User: What does the starting design look like, and how does it sit on its target?
Target, an AfsA-related hotdog domain-containing protein from Streptomyces: MGRLSPTDVVLSPTTTPNTWQLRVDTRHPVLFDHPVDHAPGMLLAEAARQAAIAATGTTTPLIPTEIHSTYDHYVELDTPCHIHARPLPTTTPHHHVDITATQNGKEMFHTTLTTTPLP
Starting minibinder: QEIIDKIELLILKLEKLLNGAIDAADYDDGTDGYRLKFEIISKDGDTVELKIDVELKAKLSEKVVKDFEDALKDALKDSKIKVKKFKFPIPTPV

Backbone model:
């Protein structure tokens, strides 16, 4: 992924388009900079960014210009969590994507990202 | 390109601060969250002016609010980006 090392990839592929499984590595020094028993918000934010880039389908680097996140429930670390991206109508040059994190069939986290291609 | 990298770094720092505040709020009912929006107002060579809007909805103690505000000010100062307008209404639970 654009600016990430292989150890920074936080999504695992699934057979469903625009749907990934959250990859949790509790030893990641930035995403897990203190002990926690649930997915930190920064992990969810990074997962949303990676999912939005993948769902947008562009090879051009993107920069976020708006982030609107809502946290309904803690994402548990011991249960599979799925990240789903739904691309929204583009308002050129901006891309808009809804991202949700679900666990046990319940929405735990939702964000809407607006991104713009870099020059 | 270097100024774009600085903007991206600032966005990441702000997201980290916002998510830290949400984690401290111990959310459980879907009313906690944030909105972060920025707009490039002008670009003059290597100088960029940004407008940054930050909204944070969370029930936080006075200490957590102060720590968050101090960290936010430090992040903006350290960015070396000229921030023309910054709006931050915190806390906003009702």
């Amino acid at each position: 992924m654009g600016r990430l090392s292989p150890t920074d990839v936080v999504l695992s592929p699934t057979t469903t388009p625009n749907t990934w499984q959250l990859r949790v590595d509790t030893r990641h020094p930035v995403l897990f900079d203190h002990p926690v028993d649930h997915a930190p918000g920064m992990l969810l934010a990074e997962a949303a960014r990676q999912a939005a880039i993948a769902a947008t389908g562009t090879t051009t680097p993107l920069i976020p210009t708006e982030i609107h996140s809502t946290y309904d429930h803690y994402v548990e670390l011991d249960t599979p969590c799925h990240i789903h991206a739904r691309p929204l109508p583009t308002t050129t040059p901006h891309h808009h994507v809804d991202i949700t994190a679900t666990q046990n069939g319940k929405e735990m986290f939702h964000t809407t990202l607006t991104t713009t291609p870099l020059p | 390109q270097e100024i774009i990298d600085k903007i991206e770094l600032l966005i990441l720092k702000l997201e980290k601060l916002l998510n830290g505040a949400i984690d401290a709020a111990d959310y459980d009912d879907g009313t906690d969250g944030y909105r972060l929006k920025f707009e490039i107002i002008s670009k003059d060579g290597d100088t960029v002016e940004l407008k940054i809007d930050v909204e944070l909805k969370a029930k936080l103690s006075e200490k957590v609010v102060k720590d968050f505000e101090d960290a936010l000010k430090d992040a903006l100062k350290d960015s070396k980006i000229k921030v023309k307008k910054f709006k931050f209404p915190i806390p906003t639970p009702v």

Advisor: The binder's first strand pairs with a target strand, making backbone hydrogen bonds from binder Tyr34, Leu36 and Phe38 to target Ser69, Ile67 and Thr65. Its first helix lies alongside, reaching from target Leu118 and Ile63 to Met42 and Tyr71. All structures and binding effects here are computed from modelled interfaces, not measured.

User: What does Tyr34Leu do to the binder?

Advisor: The predicted effect is strongly negative. Tyr34 packs against target Ser69 and Tyr71, and with leucine no reliable bound arrangement emerges. Leucine could make the same backbone hydrogen bond, so the missing ring is the likely cause.

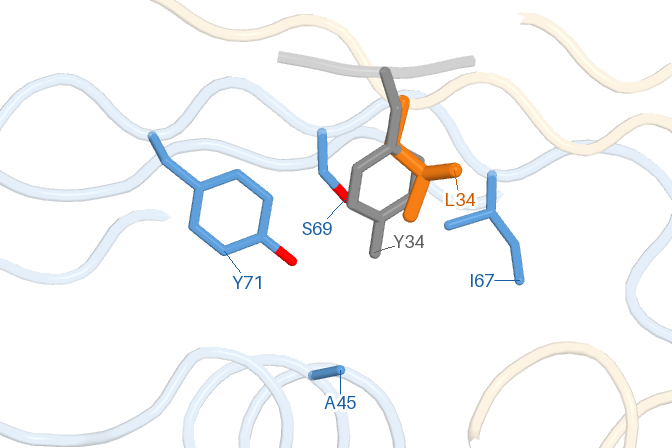
Tyr34Leu near target Ile67, Ser69 and Tyr71, with the old side chain gray, the new one orange and target residues blue. Dashes in these pictures mark polar contacts in a single prediction; a bond that most other predictions lack is treated as absent in the text.

User: What about Glu8Leu/Asp26Val?

Advisor: This variant is expected to be a stronger binder, and becomes the current lead. Helix position 8 trades a salt bridge with target Arg3 for hydrophobic packing on target Ile63. Loop position 26 has no lasting contact either way. The new packing may help, but neither change is isolated.

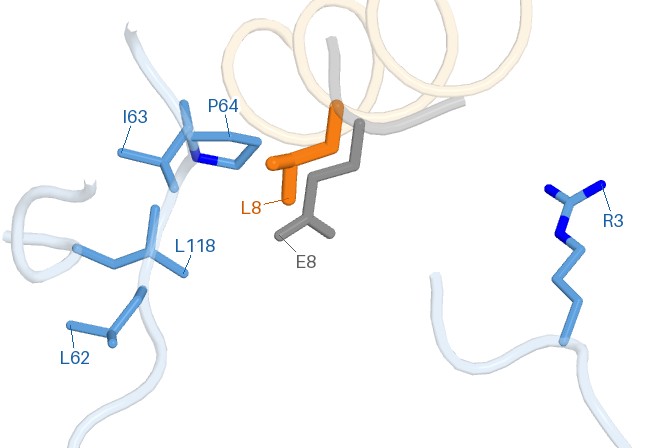
Glu8Leu beside target Arg3, Ile63 and Pro64.

User: And Tyr34Leu/Arg35Leu on that lead?

Advisor: A much weaker binder is expected. The changes remove the ring lying on target Ile67, Ser69 and Tyr71 and the salt bridge to target Glu66, and the model finds no dependable fit. Tyr34Leu could account for that by itself.

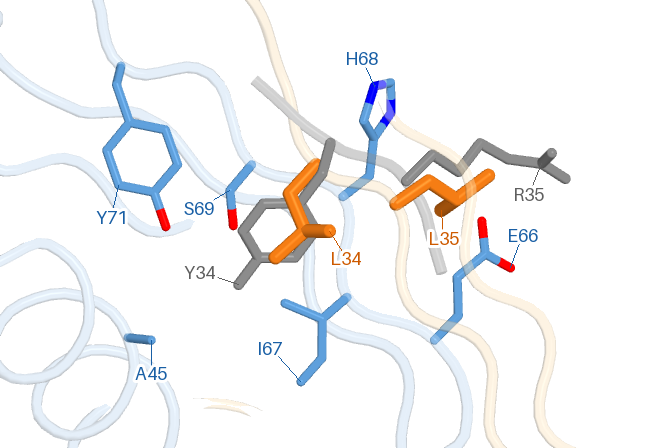
Tyr34Leu/Arg35Leu along target Glu66, Ile67, His68, Ser69 and Tyr71.

User: How does Tyr34Leu alone fare on the current lead?

Advisor: Its predicted effect is again strongly negative. Even with binder Arg35 retained, the placement becomes uncertain, suggesting that leucine cannot cover the target strand as the flat ring does.

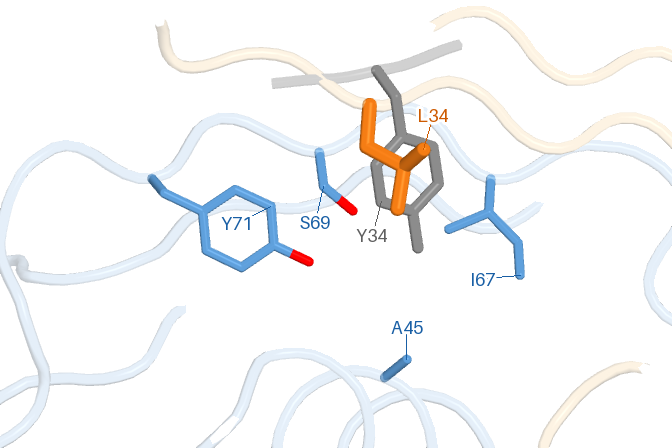
Tyr34Leu facing target Ala45, Ile67, Ser69 and Tyr71.

User: What happens with Ile11Pro/Ala25Arg/Tyr27His?

Advisor: The variant is expected to bind far more weakly. Ile11 rests on target Ile63 and Pro64, while the two loop positions have no stable contact in the lead; afterwards there is no convincing docking. Proline disrupts helices, making it the main suspect, though it is not tested alone.

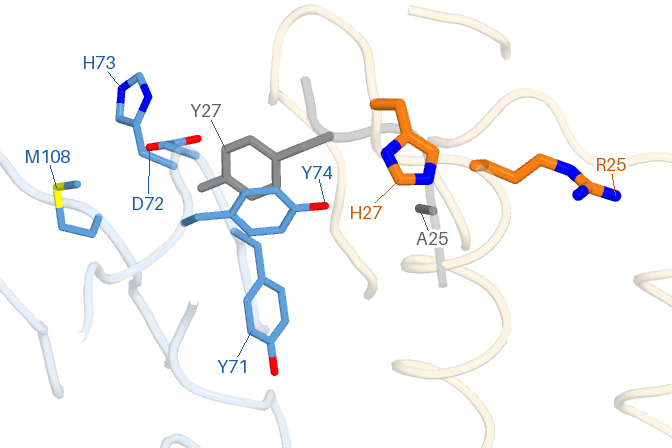
Tyr27His and Ala25Arg near target Tyr71, Asp72, His73 and Tyr74.

User: What about Leu8Lys/Gly30Asn?

Advisor: The predicted effect is neutral, so the lead stays. Lysine still packs on target Ile63, presumably through its hydrocarbon stem. Loop position 30 goes from grazing the target to no regular contact. Binder Thr31 gains a hydrogen bond to target Asp72, while binder Tyr34 loses its packing on target Tyr71.

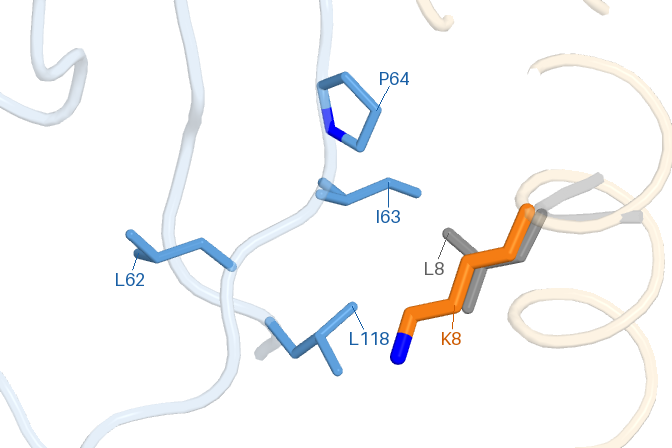
Leu8Lys beside target Leu62, Ile63 and Pro64.

User: And Tyr27Arg/Tyr34Leu?

Advisor: This is expected to be a far weaker binder, with no trustworthy bound position. Tyr27 has no consistent contact to lose in this lead, so removing the Tyr34 ring from the target strand is the simpler explanation.

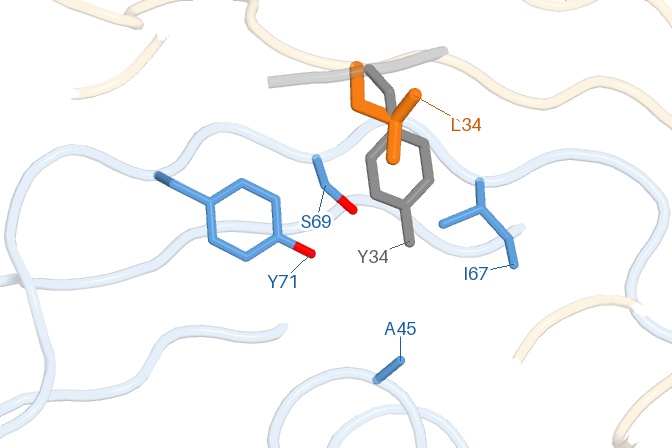
Tyr34Leu against target Ile67, Ser69 and Tyr71.

User: What does Gly20Asp do?

Advisor: The predicted effect is positive, and this becomes the current lead. Gly20 has no steady contact, and aspartate lands near target Asp33, a like charge that cannot explain the gain. However, binder Lys16 now packs on target Val30, and binder Asp23 packs against and hydrogen-bonds to target His34. Replacing flexible glycine may steady the helix and seat these neighbours.

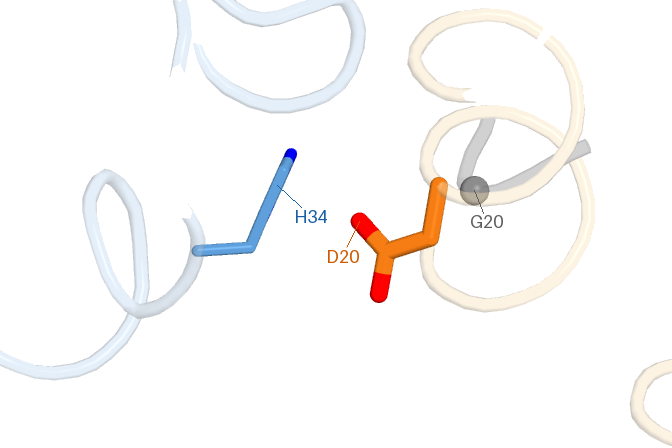
Gly20Asp near target His34.

User: How about Leu12Phe/Tyr27Leu?

Advisor: Predicted binding is about unchanged, and neither change is kept. Leu12 only brushes the target, whereas phenylalanine packs on target Arg3, Leu4, Val30 and Met42. Leu27 reaches target Tyr71, His73 and Tyr74. Meanwhile, binder Asp28 loses target Tyr74 and binder Tyr34 loses target Tyr71, which may offset the added packing.

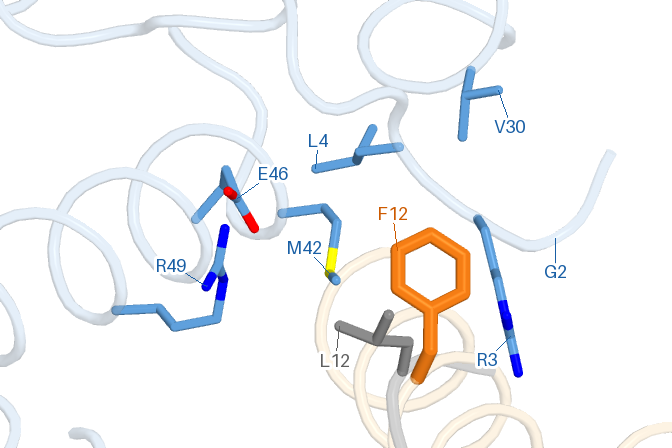
Leu12Phe among target Arg3, Leu4, Val30 and Met42.

User: And Asn19Phe/Ala25Ser/Tyr27Leu?

Advisor: A weaker binder is expected. Helix residue Asn19 packs on target Gly41 and Met42 and hydrogen-bonds to target Tyr71. Phenylalanine packs on target Gly41, Leu44 and Tyr71 but cannot make that bond, and binder Lys16 and Ile22 lose contacts. Ser25 stays clear of the target, and Leu27 packs as in the previous variant. The bulky ring may displace the helix, though that change is not isolated.

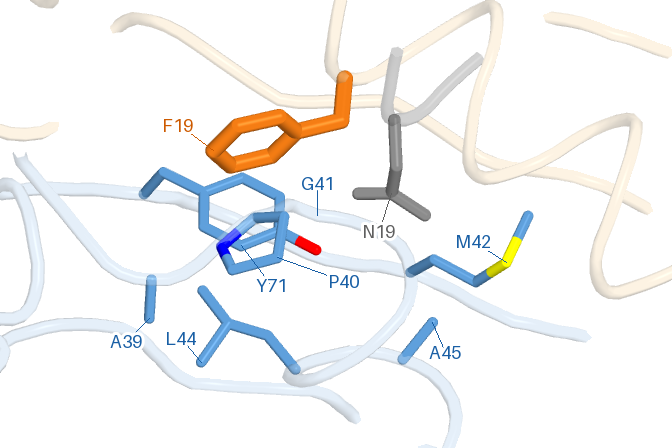
Asn19Phe near target Gly41, Met42, Leu44 and Tyr71.

User: What comes of Ile22Val/Asp32Ile/Gly33Tyr?

Advisor: The predicted effect is roughly nil, so the lead holds. Val22 still touches target Tyr71 and adds a backbone hydrogen bond with target Tyr74. Ile32 keeps the backbone bond to target Tyr71 and packs there, and Tyr33 packs on target Thr70. Losses, including binder Asn19's hydrogen bond to target Tyr71, may cancel these gains.

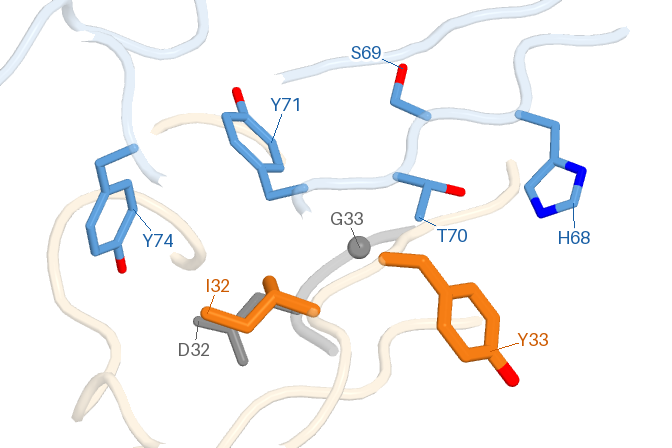
Asp32Ile and Gly33Tyr beside target Ser69, Thr70 and Tyr71.

User: What about Tyr27Leu/Tyr34Leu?

Advisor: The predicted effect is negative and large, with no credible complex. In this lead, Tyr34 makes an additional hydrogen bond to target Ser69 besides its packing and backbone pairing. Other variants with Leu27 still dock, which points to position 34.

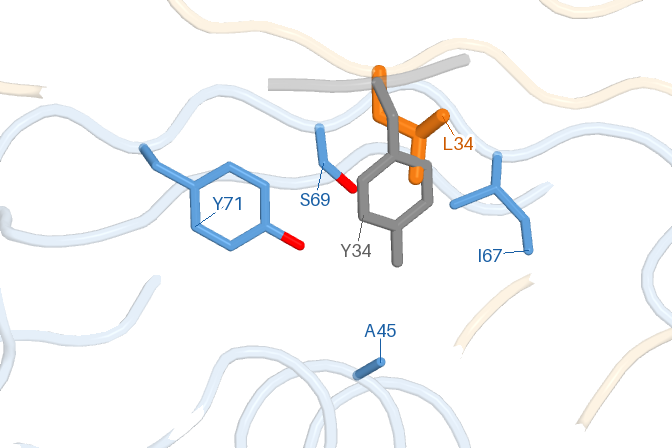
Tyr34Leu next to target Ala45, Ile67, Ser69 and Tyr71.

User: And Arg35Leu/Phe38Leu?

Advisor: This variant is expected to bind about as well as the lead, which stays. Leu35 gives up the salt bridge to target Glu66 but packs on target Glu66 and His68. Leu38 preserves the backbone bond to target Thr65. Neither the charge nor the ring appears essential at these strand positions.

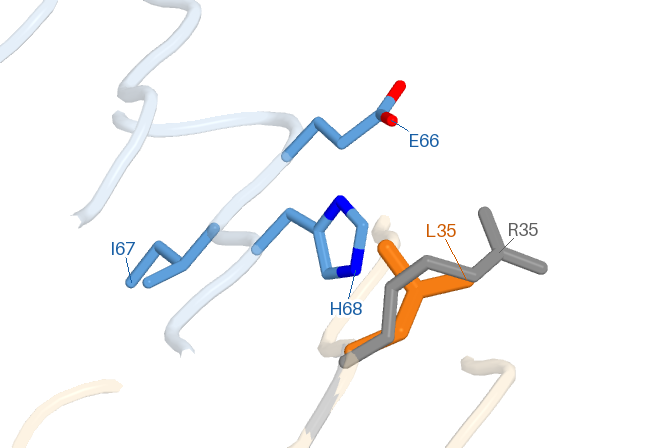
Arg35Leu over target Glu66, Ile67 and His68.

User: How does Tyr34Gln/Leu36Phe fare?

Advisor: It is expected to be a much weaker binder, and its placement is unresolved. In the lead, both positions pack on target Ile67 and pair with the target backbone. Glutamine can hydrogen-bond but lacks a ring, and phenylalanine at 36 may add crowding; their effects cannot be separated.

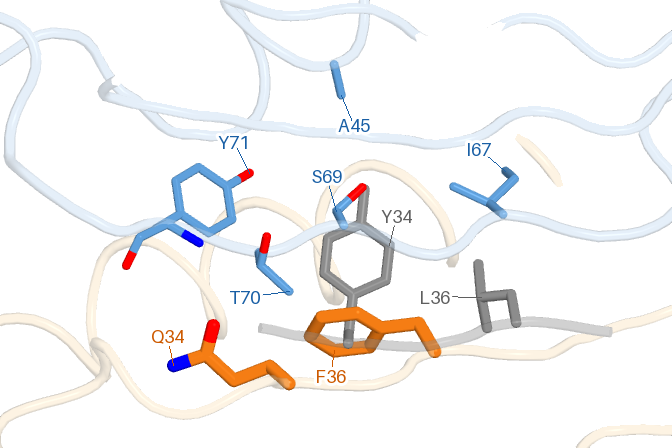
Tyr34Gln/Leu36Phe, laid onto the earlier design's pose, near target Ile67, Ser69 and Tyr71.

User: What does Leu8Asn do?

Advisor: Essentially no effect is predicted, and leucine stays. Asparagine only skims target Leu62, Ile63 and Pro64, so leucine's packing on Ile63 seems dispensable. The earlier gain may owe more to removing Glu8, or to Asp26Val.

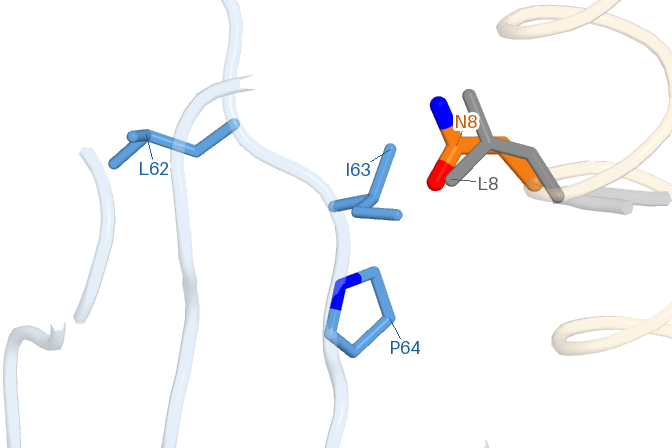
Leu8Asn beside target Leu62, Ile63 and Pro64.

User: And Leu12Val?

Advisor: The predicted effect is negative. Leucine lightly touches target Met42, Glu46 and Arg49, while valine grazes only Met42, and binder Lys16 loses target Val30. Being shorter and less suited to helices, valine may support this stretch less well.

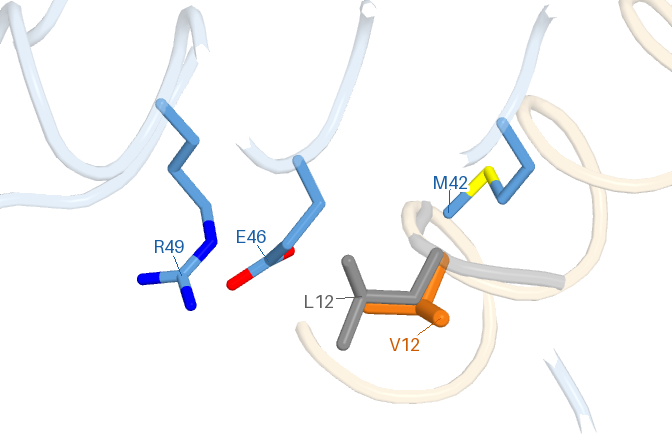
Leu12Val facing target Met42, Glu46 and Arg49.

User: What about Leu12Phe/Phe38Leu/Ile81Val?

Advisor: A stronger binder is expected, and all three changes enter the current lead. Phe12 packs on target Leu4, Val30 and Met42, a hydrophobic patch suited to a large ring. Leu38 keeps its backbone bond to target Thr65 and now packs there too, while position 81 remains off the interface. Binder Ile4, Leu8 and Leu9 gain contacts, though binder Leu36 stops packing on target Ile67. Leu12Phe and Phe38Leu each appear in an earlier neutral variant, so no single change earns the credit.

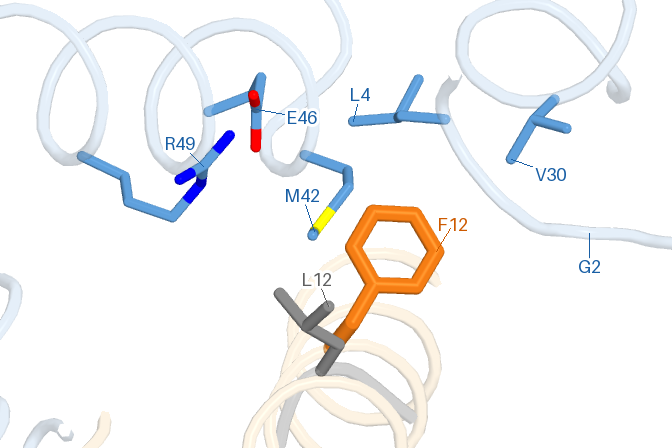
Leu12Phe among target Leu4, Val30 and Met42.

User: What happens with Glu15Gln/Asp29Ala/Val54Ile?

Advisor: The variant is expected to bind more weakly. Gln15 keeps glutamate's packing on target Met42 and Ile67 and adds Ala45. Ala29 just grazes target Asp72, and position 54, on the second strand, stays out of contact. Other contacts shift in both directions and offer no clear explanation.

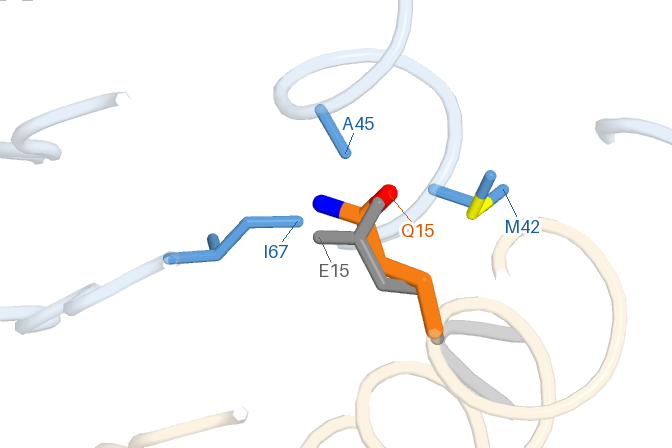
Glu15Gln near target Met42, Ala45 and Ile67.

User: And Ile4Ala/Asn19Phe/Thr31Ile?

Advisor: Here the predicted effect is strongly negative. Ile4 packs on target Pro61, Ile63 and Leu118, a patch that alanine hardly reaches. Phe19 again replaces the hydrogen bond to target Tyr71 with packing, and loop position 31 remains marginal. Binder Glu15, Lys16 and Ile22 also lose contacts, suggesting a helix loosened at both ends, though the blame cannot be divided.

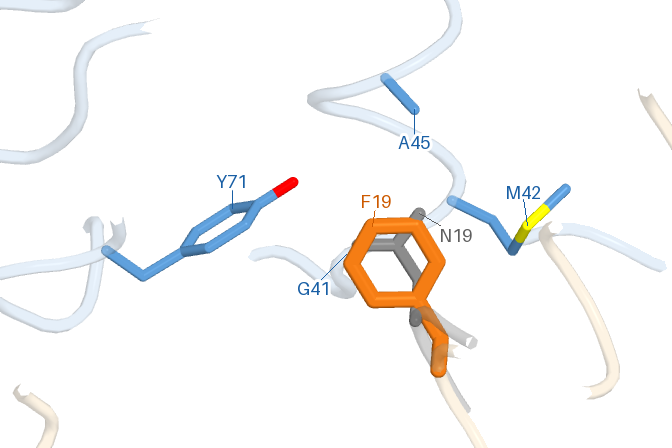
Asn19Phe beside target Gly41, Met42, Ala45 and Tyr71.

User: Which design comes out best overall?

Advisor: The one carrying Glu8Leu/Leu12Phe/Gly20Asp/Asp26Val/Phe38Leu/Ile81Val. It is expected to be a far stronger binder than the start, and its interface is modelled with confidence.
Its sequence: QEIIDKILLLIFKLEKLLNDAIDAAVYDDGTDGYRLKLEIISKDGDTVELKIDVELKAKLSEKVVKDFEDALKDALKDSKVKVKKFKFPIPTPV

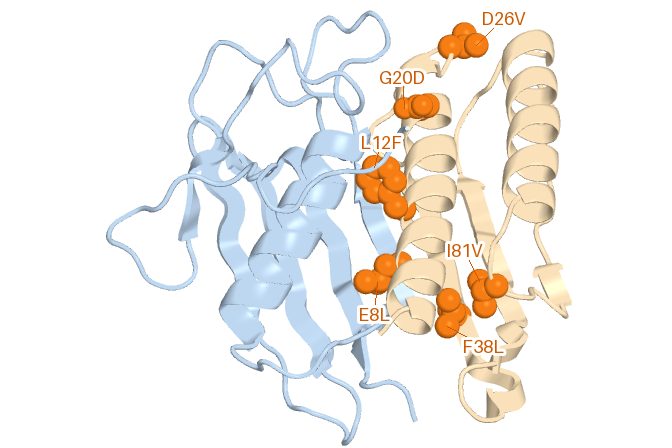
The whole final complex, with the target pale blue, the binder pale orange and side chains that differ from the start as orange spheres.

User: So what does this target want from a binder?

Advisor: The predictions favor a strand paired with the target's Thr65 to Tyr71 stretch, with tyrosine at binder position 34. Every variant replacing that ring loses its dependable fit, although other aromatics are untested. Binder positions 35 and 38 accept leucine.

Along the binder helix, they favor hydrophobic Ile4, Ile7 and Ile11 against the target's Ile63, Pro64 and Leu118 region, and a large nonpolar residue at 12 facing target Leu4, Val30 and Met42. Further along, the best design keeps compact, polar Asn19 by target Gly41 and Tyr71. Aspartate is preferred to glycine at 20, with binder Lys16 and Asp23 engaging target Asp33 and His34. Binder position 8 tolerates leucine, lysine or asparagine.

The predictions argue most clearly against leucine at 34 and valine at 12. On evidence from combined changes, they also discourage proline at 11, alanine at 4 and phenylalanine at 19. Extra packing from the binder loop around positions 27 to 32 brings no predicted gain in the combinations tried.